The starting design was a 63-residue helical minibinder that lay with its first and third helices against a bAvd-like domain-containing protein from Pseudomonadota.

Target sequence: MAITSELPIYKVAYDLLDAITDLARNMPRDFKQSIGGKLRDECVEIVTLIFRANCAREKTPHLDALIERLQVAELLLRLSRDKVLISTGQYAKAIALTDKVGKQAGGWRKYAMSPASSGSRP

Starting binder sequence: QSLLEKRYDEFKEAVESGRISTYEEAKKVFEEQEEEFKKKGPEEYFQFRFLFKAILKQFEFFD

Structure prediction before any mutation:
């Protein structure tokens, strides 16, 4: 496995955090404290779970939790679009980033479970 | 549990509980620990910045 700083999921997750911070900043105050606050919480948990998966010998529980957190973030993003709290452009950018994180988490999960992948390492 | 994991969990809990309630307080905690993790090498320092900066961004949501 490459050095952690070279793993694509770290960059994409930080890009997601940036995108969510930007779109939450412009929400009306009532929604900033509700939907925005929950989005903030999900972003922190996503970052935390990436770190825990990297550190753990048993990675699957952390990656499963990460995928669940992404689904919650996607729901909140869809709700924010439906309530016209964010633009369709902001929504599209953030959703694309959640998809990228999810695909990388899924690939990581598959690698961690695969005997062939384990056999390709010393 | 690694030292970084312990320090991050403590920082995250302090912010969530309100014991650290301002950006200035949180930034001070980050700065106090930065040199320690920098000395441990570039990989540990990257992980430290990745985690702690995510918490610091929480304070951007309040304005």
């Amino acid at each position: 496995m490459a050095i952690t700083s070279e793993l694509p999921i770290y960059k994409v997750a930080y890009d997601l955090l940036d995108a969510i911070t930007d779109l939450a900043r412009n929400m009306p105050r009532d929604f900033k404290q509700s939907i925005g606050g929950k989005l903030r919480d999900e972003c922190v948990e996503i970052v935390t779970l990436i770190f825990r998966a990297n550190c753990a010998r048993e990675k699957t529980p952390h990656l499963d939790a990460l995928i669940e957190r992404l689904q919650v973030a996607e729901l909140l993003l869809r709700l924010s679009r439906d309530k016209v709290l964010i633009s369709t452009g902001q929504y599209a950018k953030a959703i694309a980033l959640t998809d990228k994180v999810g695909k990388q988490a899924g690939g990581w999960r598959k690698y961690a479970m695969s005997p062939a992948s384990s056999g390709s390492r010393p | 549990q690694s030292l970084l994991e312990k320090r991050y969990d403590e920082f995250k809990e302090a912010v969530e509980s309100g014991r650290i309630s301002t950006y200035e307080e949180a930034k001070k905690v980050f700065e106090e620990q930065e040199e320690e993790f920098k000395k441990k090498g570039p990989e540990e320092y990257f992980q430290f910045r990745f985690l702690f900066k995510a918490i610091l961004k929480q304070f951007e949501f309040f304005d």

Binder helix 1 rested on target T48 and F51 and formed salt bridges with E45 and R52. Helix 3 ran along a longer strip of the target, from T4 and Y10, past V47 and V44, to T21, R25 and R40. All structures and outcomes here were computed, and none was confirmed by experiment. Each mutant was compared with the template, meaning the best binder so far.

The first mutant carried E5->W, Y8->V, F46->S and I55->W. E5 had touched target F51 and paired with R52, Y8 had hydrogen-bonded to T48, F46 had lain on S5 and Y10, and I55 had met V44. It underperformed in silico. W5 spread over target F51, R52 and C55, and W55 hydrogen-bonded to T48, but V8 left T48 and S46 left Y10. The added bulk apparently did not repay the lost salt bridge and aromatic packing.

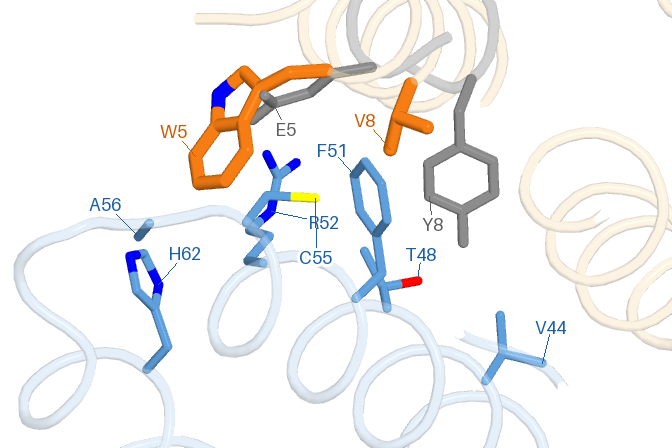
E5->W and Y8->V near target T48, F51, R52 and C55, with old side chains gray, new ones orange and target residues blue. The close-ups each come from a single predicted structure, whose polar contacts are dashed; a bond that most other predictions lack is treated as absent in the text.

D9->P and F61->H came next. D9 had formed a salt bridge with target R52, and F61 had nestled among I20, T21, A24 and R40. Predicted affinity decreased. The binder shifted, and neither new residue kept a steady contact. Proline tends to disrupt helices and histidine is more polar than phenylalanine, so either could have contributed.

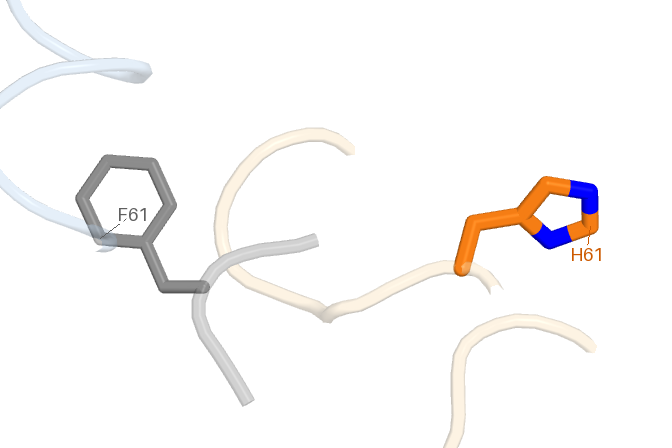
F61->H, with the old binder laid onto the new pose and no target residue close enough to draw.

F46->Y and L51->Y placed tyrosines where the binder had touched target S5 and Y10, and target F51, respectively. This mutant was inferior by the score. Y51 reached target Y10 and V47 as well as F51, but Y10 lost its contacts with binder residues 46 and 47. The larger residue at 51 may have crowded its neighbors.

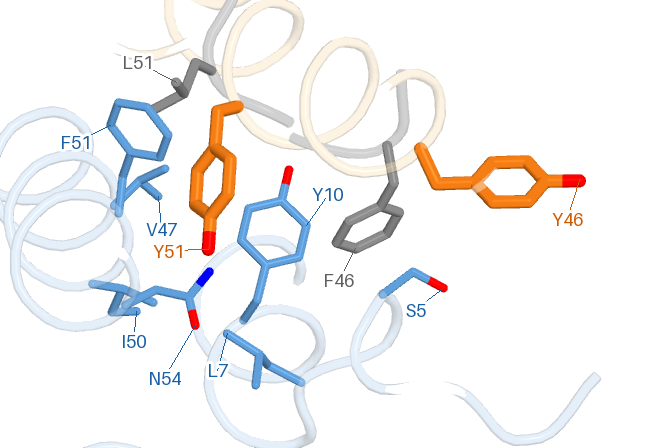
L51->Y and F46->Y beside target S5, Y10, V47 and F51.

Another mutant paired F50->L with Q58->Y. F50 had sat among target Y10, Y14, V47 and I50, while Q58 had touched V44. It outperformed the starting design in silico and became the template. L50 kept only target Y10 and Y14, whereas Y58 added R40, and binder F61 now reached G37. Better packing around target R40 may have outweighed the loss at 50, though neither mutation was tested alone.

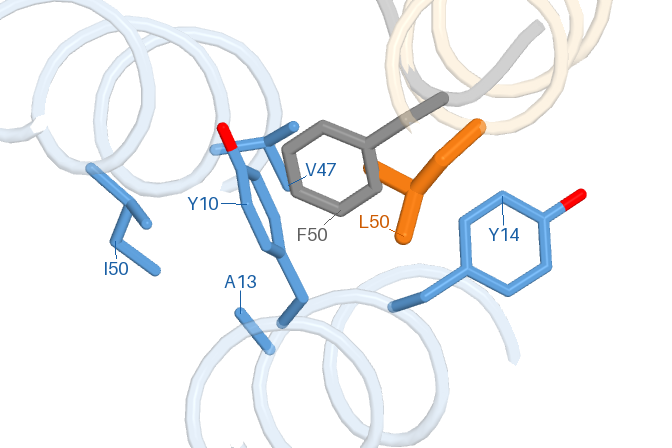
F50->L among target Y10, Y14, V47 and I50.

Y8->T, K53->F, I55->V and Y58->F were then combined. Y8 had contacted target T48 and F51, K53 had leaned on Y14, I55 had grazed V44, and Y58 had covered R40 and V44. Predicted affinity fell sharply, and no reliable binding mode emerged. Threonine probably lacked the reach for the hydrogen bond that Y8 made to target T48, but the cause could not be singled out.

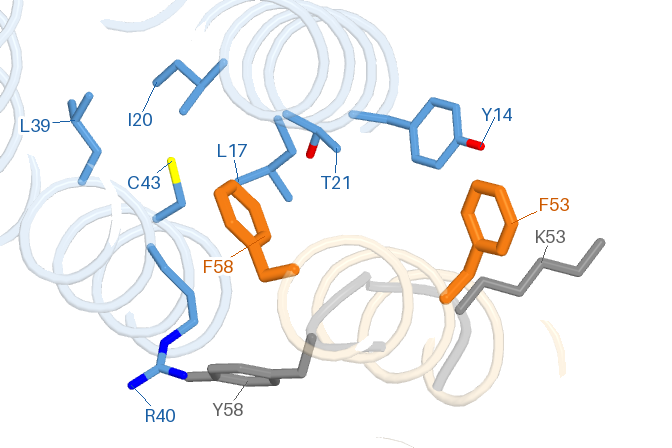
Y58->F and K53->F near target Y14, L17, T21 and R40.

D9->G and E60->F replaced two acids, one paired with target R52 and the other with R25 beside T21. The mutant was far inferior by the score, and its placement was uncertain. Giving up salt bridges at opposite ends of the interface was a plausible cause, as was the flexibility glycine brings to a helix.

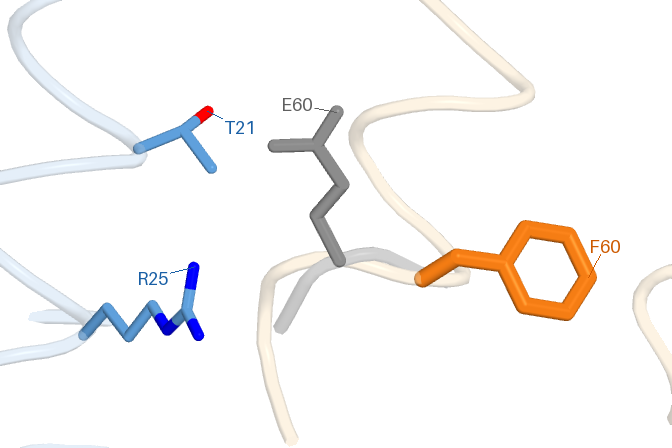
E60->F beside target T21 and R25.

The next set was K12->F, Q47->E, Y58->E and E60->Q. K12 had paired with target E45, Q47 had hydrogen-bonded to Y10, Y58 had lain on R40 and V44, and E60 had paired with R25. It underperformed badly in silico, leaving no trustworthy pose. Acids at 47 and 58 may have been costly to bury against largely nonpolar patches, and Q60 could not form a salt bridge.

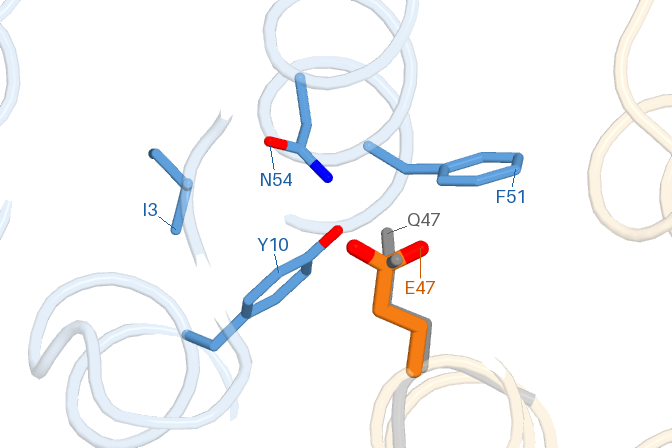
Q47->E near target I3, Y10 and F51, with the mutant laid onto the template's pose.

L4->I and D9->S altered helix 1, where L4 had rested on target F51 and D9 had paired with R52. A large drop in predicted affinity followed, with no dependable fit to the target. Like proline and glycine before it, serine removed the charge at 9, which suggested that this acid mattered, although each replacement had come with another mutation.

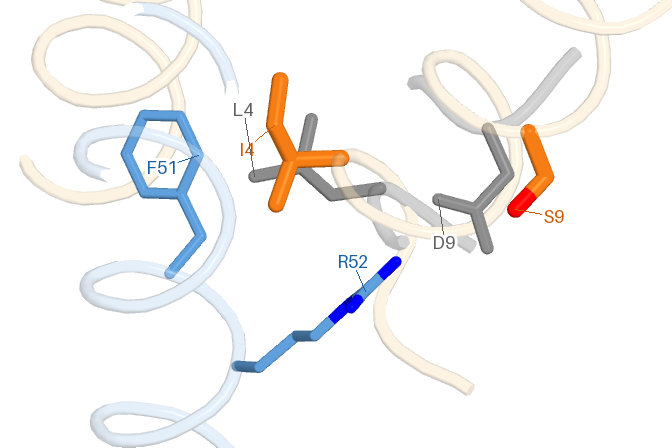
L4->I and D9->S beside target F51 and R52.

Y45->F, Q47->L, L50->W and F61->I all fell in helix 3. Y45 had made no lasting target contact, Q47 had hydrogen-bonded to target Y10, L50 had touched Y10 and Y14, and F61 had spanned T21, A24, G36, G37 and R40. Predicted affinity increased, and all four mutations entered the template. W50 regained target V47 and I50 and hydrogen-bonded to the backbone of Y10, as its indole NH allows and leucine or phenylalanine side chains cannot. L47 lay against target T4 and Y10, I61 kept T21, A24 and R40, and F45 stayed off the interface. The tighter fit around target Y10 was a likely contributor.

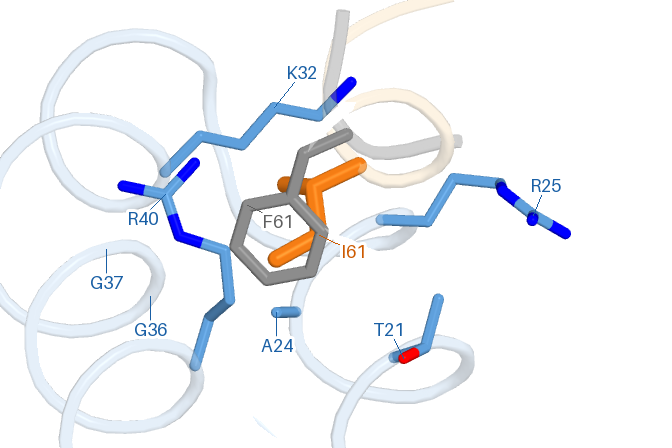
F61->I among target T21, A24, G37 and R40.

On this template came L4->F, E5->D, E16->D and F46->M. L4 and E5 had shared target F51, with E5 also on C55. E16 had lacked a steady partner, and F46 had covered target T4, S5 and Y10. The score placed the mutant far below the template, and its position was unresolved. Side-chain shape may have mattered, since the charges were unchanged.

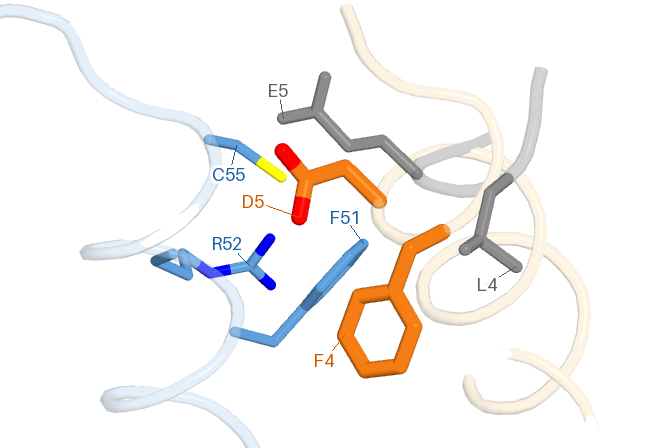
E5->D and L4->F near target F51, R52 and C55, with the mutant laid onto the template's pose.

E5->R, E43->D, L47->Y and K53->R followed. E5 had lain on target F51 and C55, E43 had touched I3 and hydrogen-bonded to the T4 backbone, L47 had met T4 and Y10, and K53 had met Y14. Predicted affinity decreased steeply, without a credible pose. R5 would have brought positive charge near target R52, and the shorter D43 may have fallen short of T4.

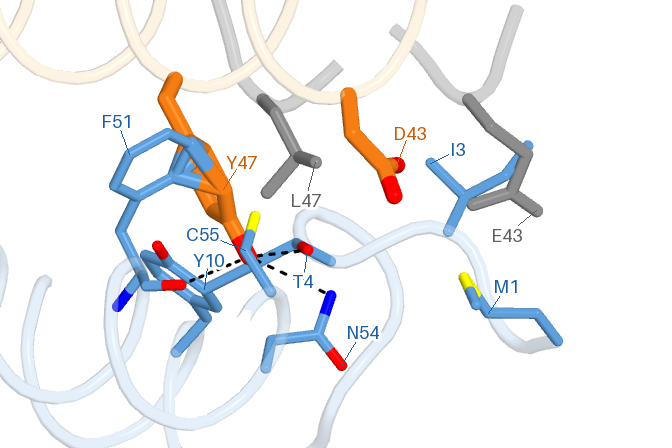
L47->Y and E43->D near target I3, T4, Y10 and F51.

K12->L was tried with Y58->Q, which restored the starting residue. K12 had paired with target E45 and touched T48, while Y58 had lain on R40 and made a backbone hydrogen bond with it. The mutant was superior by the score and became the template. L12 only brushed target V44, T48 and R52, but Q58 settled among L17, R40, C43 and V44, and binder F62 gained G37. The salt bridge to target E45 thus appeared dispensable. Glutamine had now been both removed and restored in improved mutants, so its value may have depended on its surroundings.

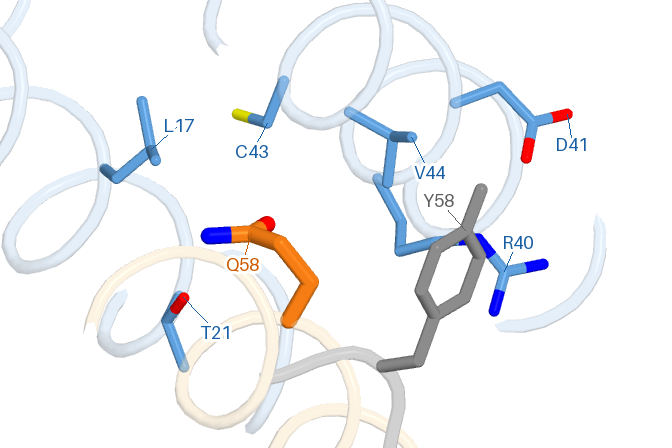
Y58->Q among target L17, R40, C43 and V44.

A further mutant combined L4->W, E5->R, F46->E and L47->I. L4 and E5 had flanked target F51, E5 had also paired with R52, and F46 and L47 had shared T4 and Y10. It underperformed by a wide margin in silico and could not be placed with confidence. Arginine at 5 again risked repelling target R52, while E46 put a charge where a ring had packed.

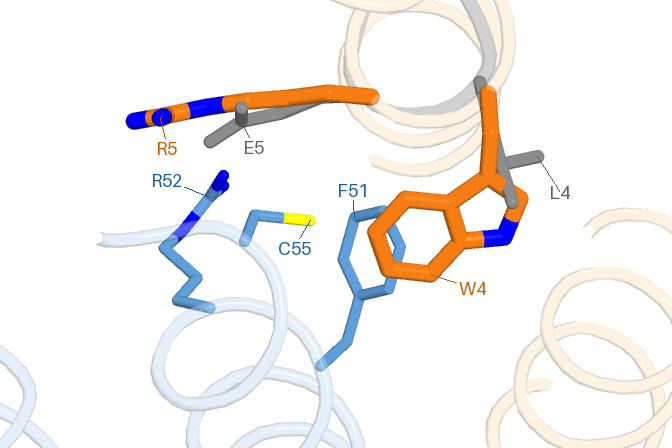
E5->R and L4->W near target F51, R52 and C55, with the mutant laid onto the template's pose.

L12->E, E43->Y, Q58->E and I61->Q were applied together. L12 had skimmed the target near T48, E43 had hydrogen-bonded to T4, Q58 had sat between L17 and V44, and I61 had touched T21, A24 and R40. Predicted affinity was much lower, and the arrangement was unreliable. E12 may have repelled target E45, and the more polar residues at 58 and 61 may have suited their sites poorly.

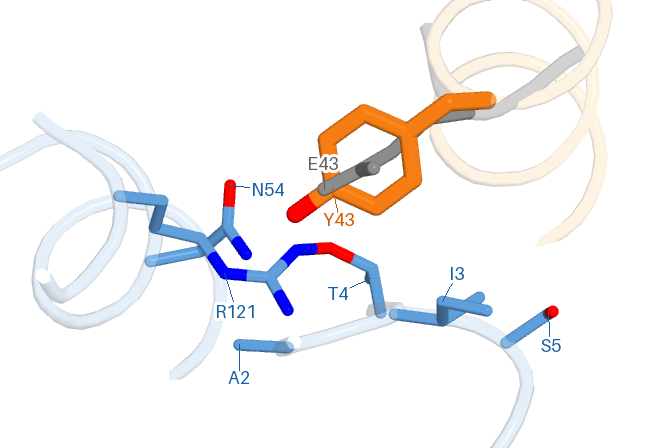
E43->Y near target I3, T4 and S5, with the mutant laid onto the template's pose.

L51->R and A54->V changed the middle of helix 3, where L51 had touched target F51 and A54 had touched V47. This pair was markedly inferior by the score. The binder moved, bringing R51 to target V44 and V54 to L17, R40 and V44. Helix 1 lost its hold on target F51 and engaged R40 instead. The nonpolar center probably could not accommodate the charge, the extra bulk, or both.

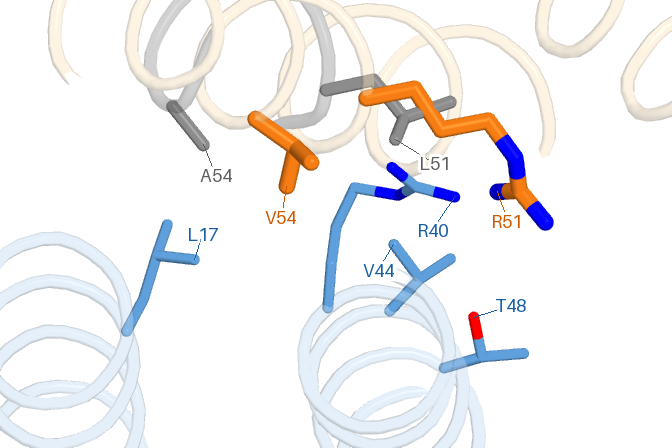
A54->V and L51->R near target L17, R40, V44 and T48, with the old binder laid onto the new pose.

L4->V and F62->Y touched both ends of the binder. L4 had rested on target F51, and F62 on K32, Q33, G37 and R40. Predicted affinity dropped greatly. In a shifted pose, V4 had no stable partner, Y62 kept only target K32 and Q33, and binder Y8 lost its hydrogen bond to T48. Valine may have been too short, or the added hydroxyl awkward near target G37.

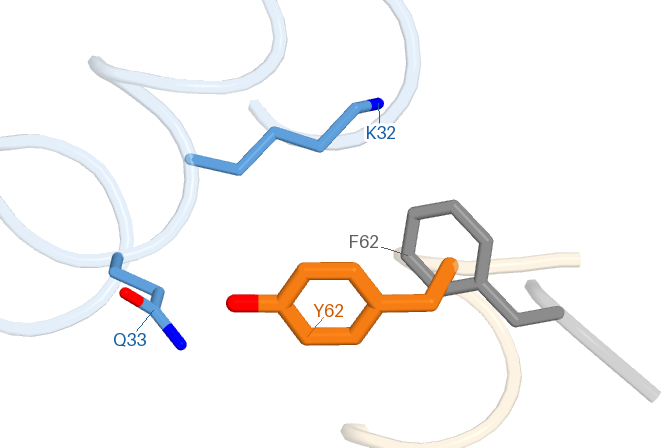
F62->Y beside target K32 and Q33, with the old binder laid onto the new pose.

E43->R and F46->R put arginines in place of a hydrogen-bond partner of target T4 and a ring lying on T4, S5 and Y10. The mutant fell far short of the template in silico, with no convincing pose. Long, charged side chains were probably poor substitutes for that acceptor and flat nonpolar face.

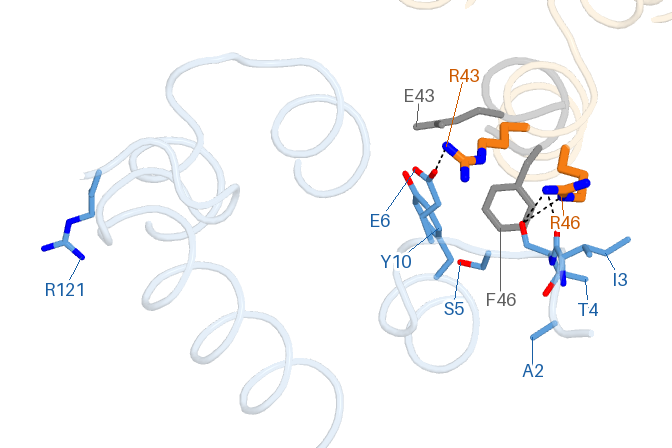
E43->R and F46->R near target T4, S5 and Y10.

Q58->F was paired with I61->T. Q58 had contacted target L17, R40, C43 and V44, and I61 had contacted T21, A24 and R40. Predicted affinity decreased. F58 kept the same partners, but T61 left target A24 and R40, touching T21 and R25, and binder F62 slid off K32 and Q33. The contacts pointed more toward the smaller, polar residue at 61, without isolating it.

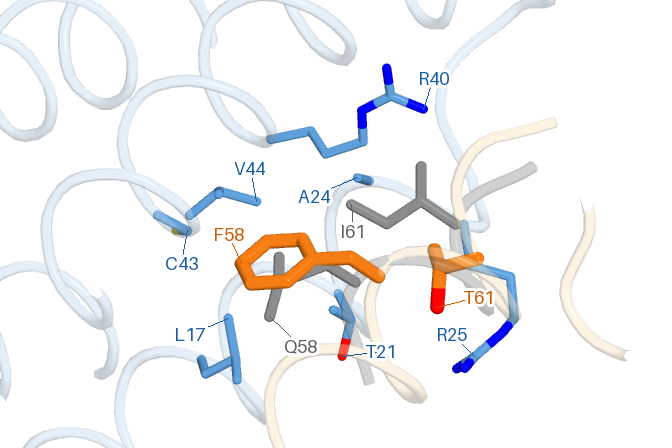
Q58->F and I61->T among target L17, T21, A24, R40 and V44.

Another mutant carried L4->R, E5->H, Y8->F and E43->L. L4, E5 and Y8 had surrounded target F51, E5 had paired with R52, and Y8 and E43 had hydrogen-bonded to T48 and T4, respectively. It was far inferior by the score, and no pose could be trusted. The new side chains could make neither those hydrogen bonds nor the salt bridge, which likely contributed.

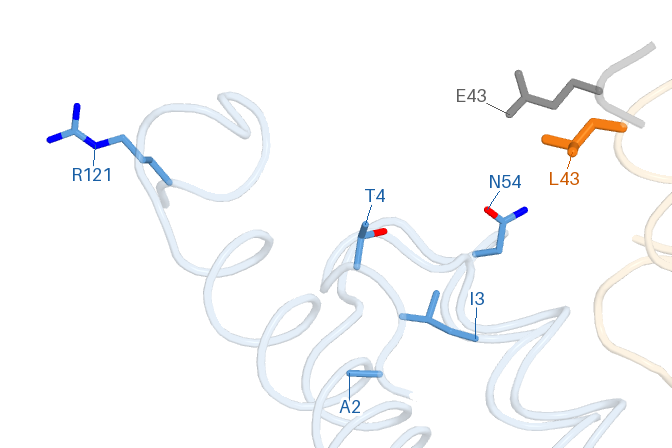
E43->L near target A2, I3 and T4.

The best design overall was the template formed by K12->L and Y58->Q. It differed from the start by K12->L, Y45->F, Q47->L, F50->W and F61->I, and it far outperformed the starting design in silico, with a confidently predicted interface.

Final binder sequence: QSLLEKRYDEFLEAVESGRISTYEEAKKVFEEQEEEFKKKGPEEFFLFRWLFKAILKQFEIFD

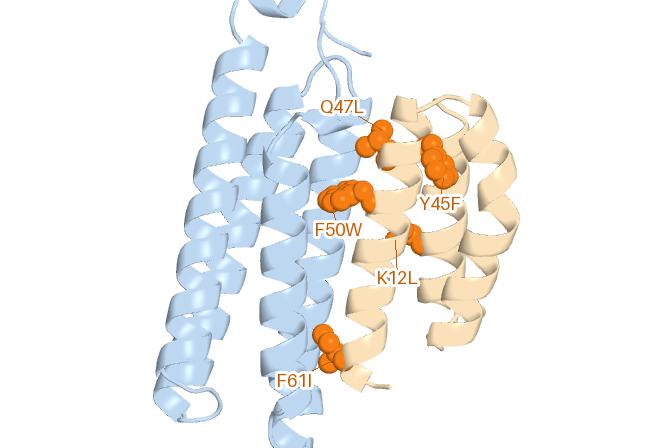
The whole final complex, with the target pale blue, the binder pale orange and side chains that differ from the start as orange spheres.

Since mutations always came in groups, the preferences at single positions remained inferences. Along helix 3, the predictions favored nonpolar packing around target Y10 and V47: phenylalanine at binder 46, leucines at 47 and 51, a small alanine at 54, and a tryptophan at 50 that could also hydrogen-bond to the target backbone. Near target R40, they favored an uncharged residue at 58, with glutamine in the best design, and hydrophobic ones at 61 and 62. On helix 1, they favored L4 against target F51 and Y8 hydrogen-bonded to T48.

Around this core, the predictions favored acids at binder 5 and 9 for target R52, at 60 for R25 and at 43 for T4. Binder K57, never mutated, paired with target D18, whereas the salt bridge from position 12 could be given up. The changes to avoid, by these predictions, were charges at 46, 47, 51 or 58, polar residues at 61, added bulk at 51 or 54, and the loss of the acids facing target R52 and R25.